The binder covered a largely nonpolar surface on tRNA-specific adenosine deaminase from Methanomicrobia, made up of a β-strand, a neighbouring helix and the loops around them. Its own first strand paired with the target's through backbone hydrogen bonds.

Target sequence: MDRFMKSAIEEATKGLSEGGIPIGSVLVKESRIIGKGHNQRIQKSDPMAHAEIDCLRNAGRIGSYKDTVLYSTLMPCYLCAGAVVQFGIKKVVVGESRTFEGALQ

The starting design, a 78-residue minibinder: NEYEEDPNTLIFIIEPGASWELVIEGLSEYVDSEEQYIELKKLESALKEMEENPNIEHIEVFLNFKKHRLRFEIVKKQ

Every structure and outcome here reflects a prediction model's view of the interface rather than a laboratory measurement. Each mutant was made from, and compared with, the best design at that point, called the parent. All mutations were in the binder.

## Mutant 1: E15P+F65M

E15P+F65M was predicted to help binding, and the mutant became the parent. In the loop after the first strand, E15 had hydrogen-bonded to the backbone of target V94 but lay near the target's like-charged D2. Proline lost that bond and removed the repulsion. At loop position 65, phenylalanine had rested against target A81 and V85, whereas the flexible methionine met Y78 and A81. Either mutation could have supplied the gain.

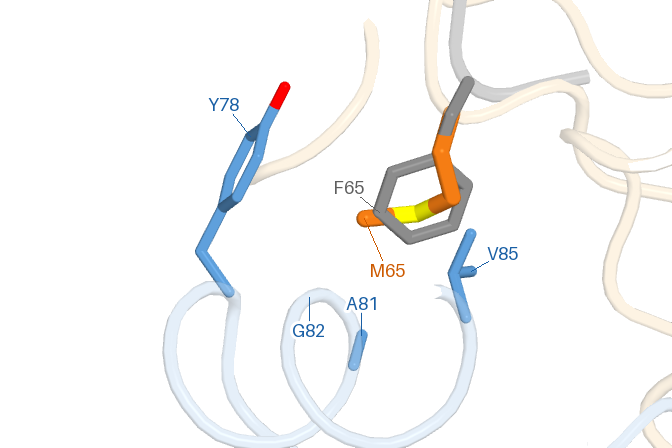
F65M beside target Y78, A81, G82 and V85, with the old side chain gray, the new one orange and target residues blue. Here and below, any dashes link polar atoms that lie close in one sampled model; the text goes by what most predictions agree on, which may be fewer bonds.

## Mutant 2: E21K

The E21K variant was expected to bind about as well as the parent, which was retained. In the first helix, E21 had formed a salt bridge with target R98 while lying near the like-charged E101. Lysine engaged neither, so the lost attraction and relieved repulsion may have cancelled.

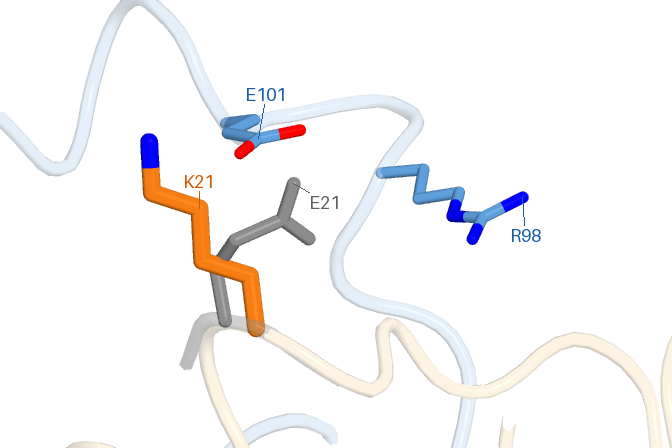
E21K with target R98 and E101.

## Mutant 3: I14V+S19Q

For I14V+S19Q, the modelled interface bound worse, and the mutant was discarded. Shortening strand residue I14 removed its light contact with target V94. Loop residue S19 had touched target R98 and hydrogen-bonded through its backbone to S97, while glutamine bonded to E101 instead. Binder Y30 also lost its hydrogen bonds to the backbone of target P76, C77 and Y78. The cost could not be assigned to either mutation.

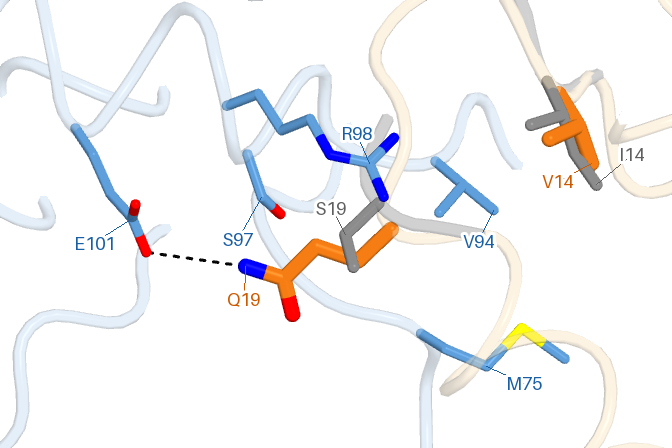
I14V+S19Q with target M75, V94, S97, R98 and E101.

## Mutant 4: I13N

I13N, in the pairing strand, disfavored binding in the prediction and was dropped. Asparagine kept the backbone bonds to target V92 and V94 and the contact with V93, but both it and binder I11 lost touch with target K91. A small polar side chain probably covered the valine and the lysine's aliphatic stem less well.

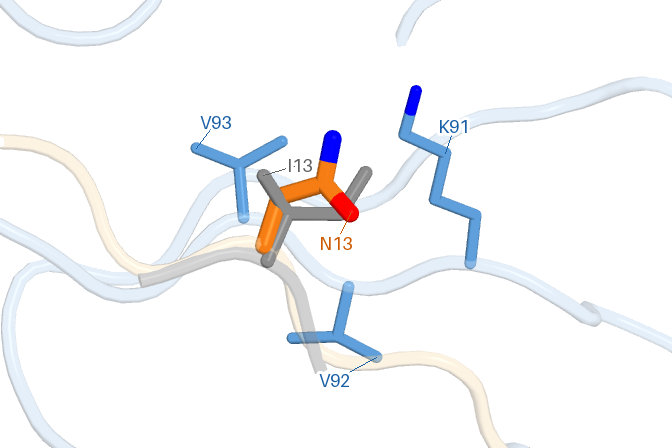
I13N with target K91, V92 and V93.

## Mutant 5: P7T+L10F

P7T+L10F appeared to hurt predicted binding severely and was rejected. Loop position 7 only grazed target V85 and K90 with either residue. Strand residue L10 had nestled against target A81, V84 and V85; phenylalanine lost V84 and reached K90 and V92, while binder T9 lost its backbone bond to K90. The ring may have displaced the strand, although losing proline's rigidity could also have mattered.

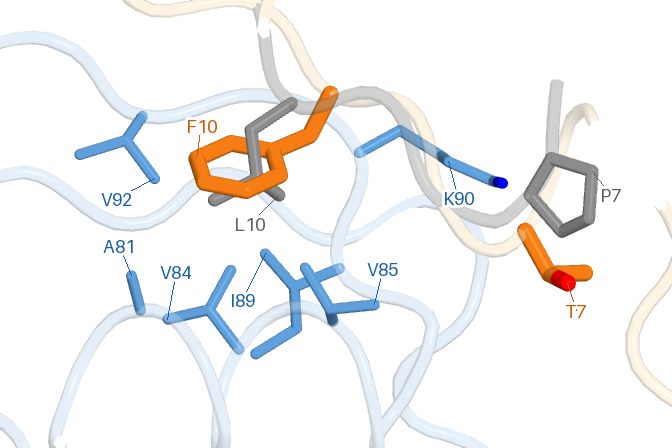
P7T+L10F with target A81, V84, V85, I89, K90 and V92.

## Mutant 6: Y3L+D6S

The Y3L+D6S variant was computed to bind about as well, so the parent stood. In the N-terminal loop, Y3 had brushed target K90 and D6 had made a backbone hydrogen bond to it. Neither replacement held a contact, and binder T9 also lost its bond to K90, suggesting that these links contributed little in this parent.

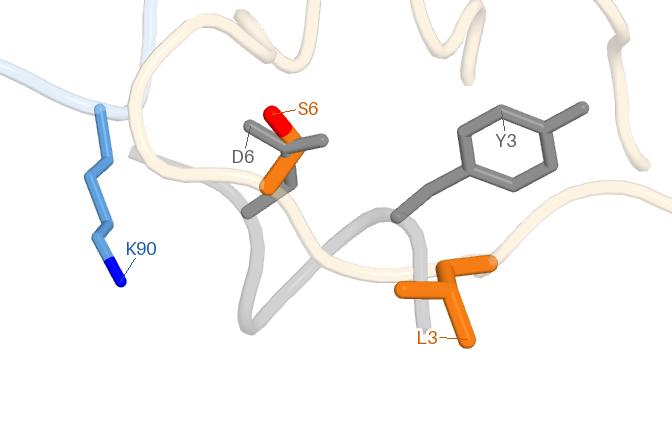
Y3L+D6S with target K90.

## Mutant 7: E4D

With E4D, the predicted interface bound no differently, and the mutation was not kept. Both acids made only glancing contact with target K90, so shortening this loop side chain while preserving its charge altered little.

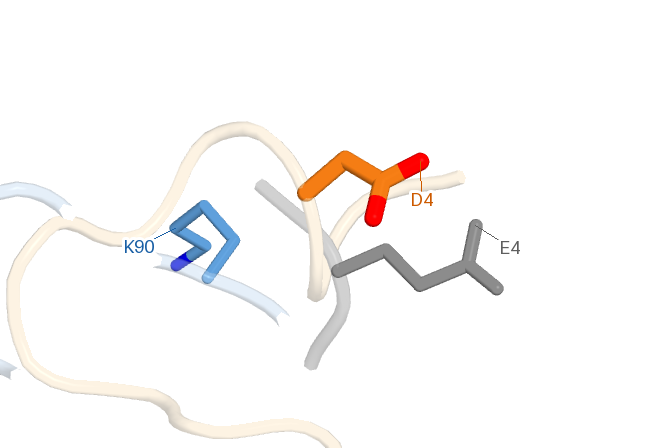
E4D with target K90.

## Mutant 8: V31P

V31P favored binding in the model and was carried forward. Neither residue at this loop position held a lasting contact with the target, and neighbouring Y30 even lost hydrogen bonds to the backbone of target P76 and C77. The contacts did not explain the gain; proline may have stiffened the loop.

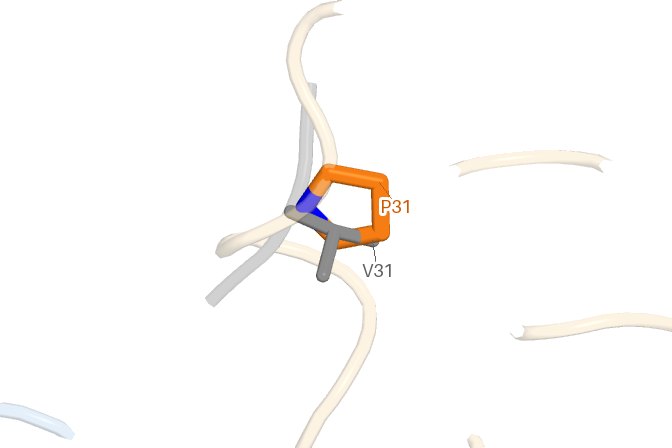
V31P, with no target residue near enough to be drawn.

## Mutant 9: M65F

The reversion M65F was predicted to hurt binding sharply, so methionine stayed. It had been lying against target A81 and V85, and phenylalanine added Y78 and G82. However, binder E4 and S19 lost backbone bonds to target K90 and S97. The rigid ring probably fitted this helix face less well despite touching more of it, which suggested that F65M had contributed to the first mutant's gain.

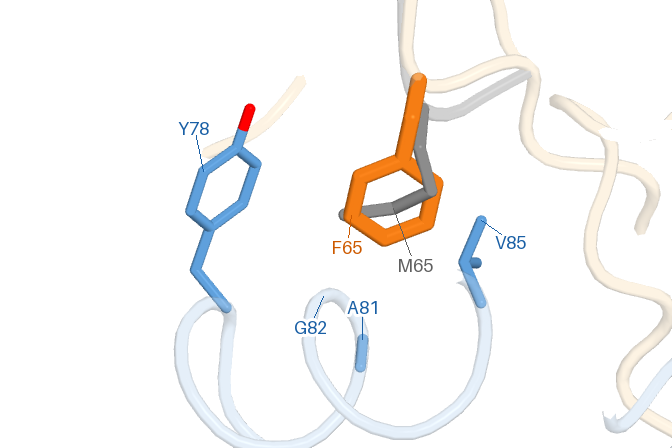
M65F with target Y78, A81, G82 and V85.

## Mutant 10: Y30F+H68S

The Y30F+H68S variant was expected to bind worse and was set aside. Loop residue 30 stayed against target Y78 without its hydroxyl. H68, in the third strand, had both touched and hydrogen-bonded to Y78, which the shorter serine did not reach. That loss was a plausible cause, though the mutations were not tested separately.

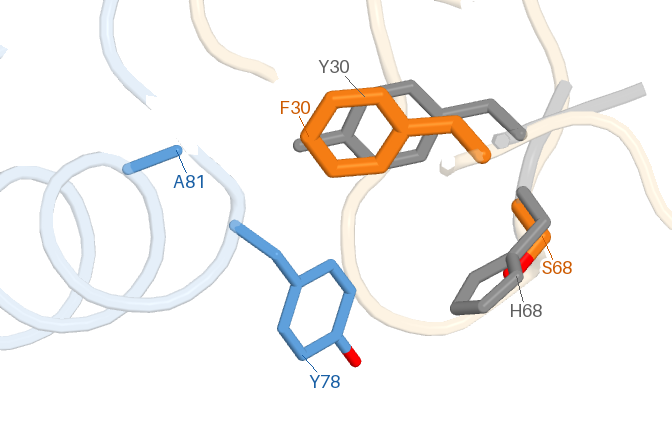
Y30F+H68S with target Y78 and A81.

## Mutant 11: I11M

For I11M, the computed interface bound worse, leaving the parent in place. Methionine preserved the backbone pairing with target K90 and V92, but its side chain lay against K91 instead of K90. Binder E4 and H68 lost hydrogen bonds to target K90 and Y78, respectively. The β-branched isoleucine may have held the strand more firmly.

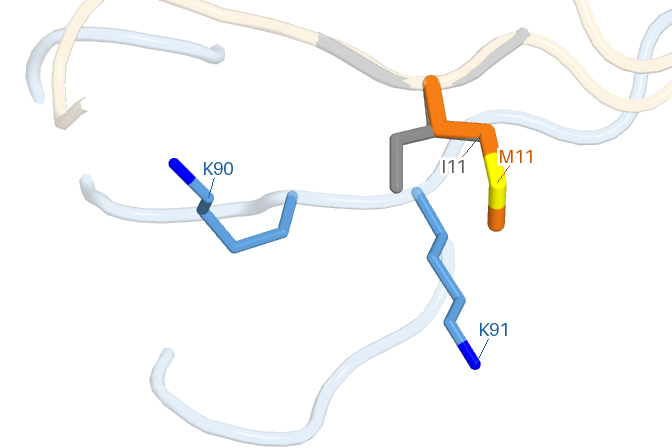
I11M with target K90 and K91.

## Mutant 12: G26W

G26W, in the first helix, strongly disfavored predicted binding and was rejected. Glycine had skimmed target M75 and P76, whereas tryptophan spread over M75, C77, Y78 and A81 and hydrogen-bonded to the P76 backbone. Meanwhile, binder L22, L27 and Y30 lost their hold on target L74, M75 and Y78, respectively. The bulky indole probably wedged the helix away from the surface.

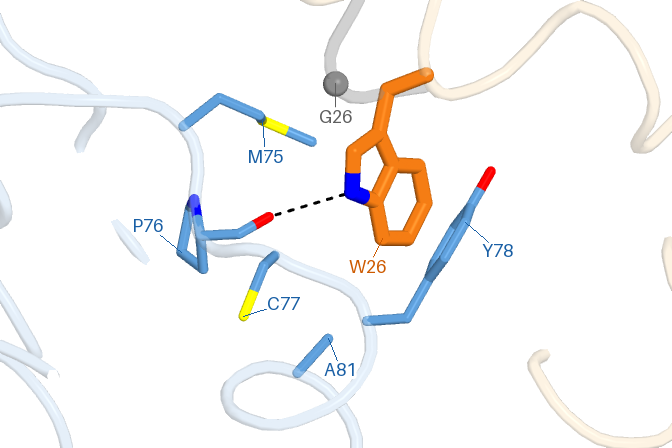
G26W with target M75, P76, C77, Y78 and A81.

## Mutant 13: L63Y

L63Y seemed to help binding in the prediction, and this mutant became the parent. Leucine in the second strand had been out of contact, while tyrosine just reached target Y78. Elsewhere, binder Y3 gained a backbone bond to target K90, and E4 exchanged its own for a salt bridge with K91. With so light a direct contact, the benefit may have been partly indirect.

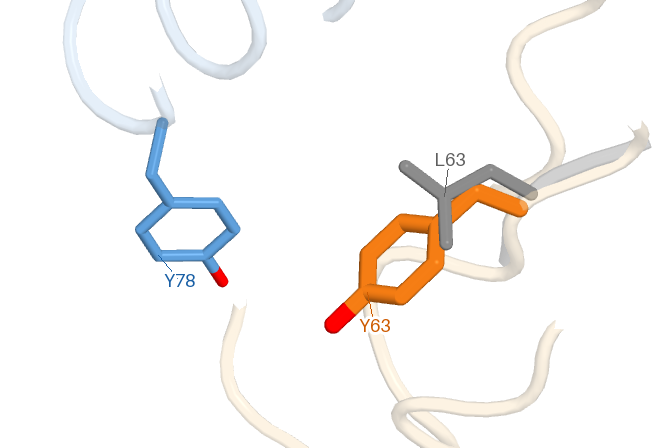
L63Y with target Y78.

## Mutant 14: Y63W

The Y63W variant was modelled to bind about as well, so tyrosine was retained. Tryptophan leaned more fully on target Y78, but binder M65 lost contact with target A81, perhaps offsetting the gain.

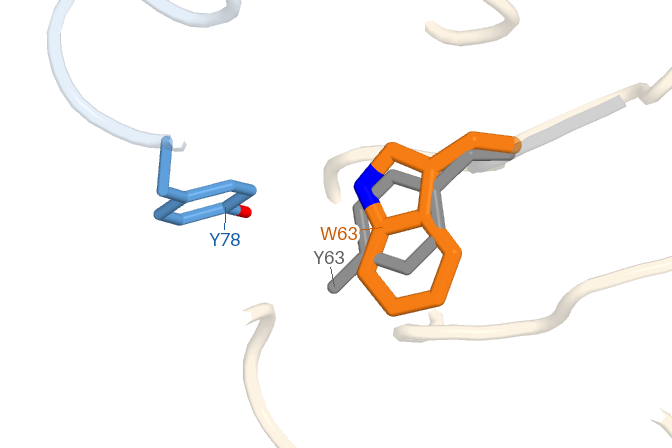
Y63W with target Y78.

## Mutant 15: Y3L

With Y3L alone, the predicted interface bound worse, and the mutation was dropped. Y3's backbone bond to target K90 disappeared, as did T9's and the salt bridge between binder E4 and target K91. The same substitution had been tolerated alongside D6S when Y3 merely brushed the target, so its cost probably depended on how closely the N-terminal loop was engaged.

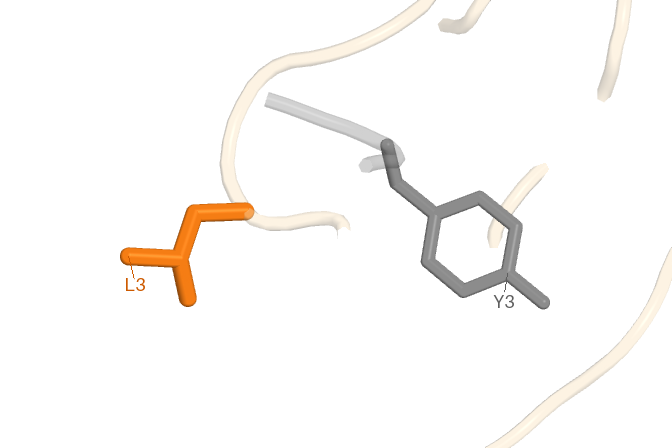
Y3L, with the old binder laid onto the new pose and no target residue near enough to be drawn.

## Mutant 16: F12Y+Y30D

F12Y+Y30D heavily disfavored binding in the model and was discarded. Strand residue F12 had sat among target M75, P76, V92 and V94, of which tyrosine kept only M75. Y30 had covered target C77, Y78 and A81 and hydrogen-bonded to the P76 backbone; aspartate did neither. Both mutations added polarity at a nonpolar surface, and either could have been responsible.

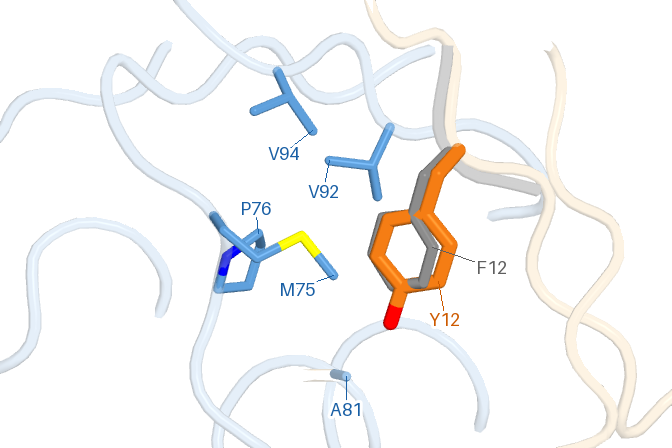
F12Y with target M75, P76, A81, V92 and V94.

## Mutant 17: F12K

F12K was predicted to hurt binding greatly and was not kept. Like tyrosine, lysine retained only target M75, and binder Y3, E4 and L22 lost their links to target K90, K91 and L74. This single mutation suggested that the hydrophobic pocket needed a nonpolar occupant and accommodated a charge poorly.

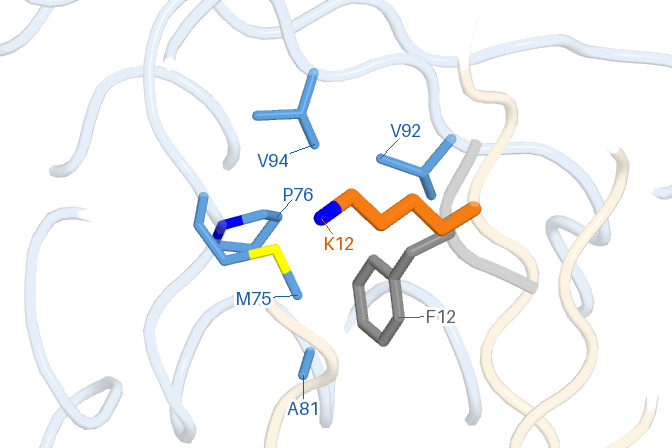
F12K with target M75, P76, A81, V92 and V94.

## What the predictions favored

The best design overall carried E15P+V31P+L63Y+F65M. It was predicted to bind far better than the starting design, with a confidently modelled interface.

Final sequence: NEYEEDPNTLIFIIPPGASWELVIEGLSEYPDSEEQYIELKKLESALKEMEENPNIEHIEVFYNMKKHRLRFEIVKKQ

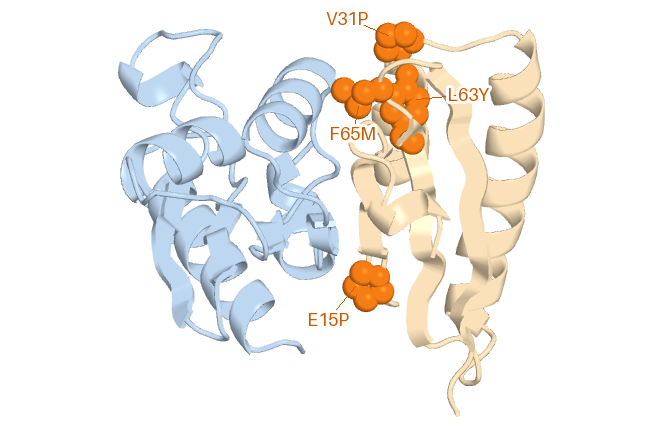
The final complex, with the target pale blue, the binder pale orange and side chains differing from the start shown as orange spheres.

The predictions favored a binder strand paired with target K90, V92 and V94, with isoleucine at positions 11 and 13 and phenylalanine at 12 filling the pocket around target M75 and P76. The target helix bearing Y78, A81 and V85 was best met by flexible methionine at binder position 65 and an aromatic residue at 63. L10 and Y30 also covered that helix, although neither was mutated alone. Binder L22, V23 and L27 lay against target L74 and M75, with glycine at 26 leaving room for the approach.

At the margins, the models favored proline at binder position 31, accepted it at 15, and preferred tyrosine at 3 once the N-terminal loop engaged target K90 and K91. The salt bridge to target R98 appeared dispensable. The features to avoid were polar or charged side chains at binder positions 12 and 13, and bulky rings at 26, 65 and possibly 10, where new local contacts came with losses elsewhere in the interface.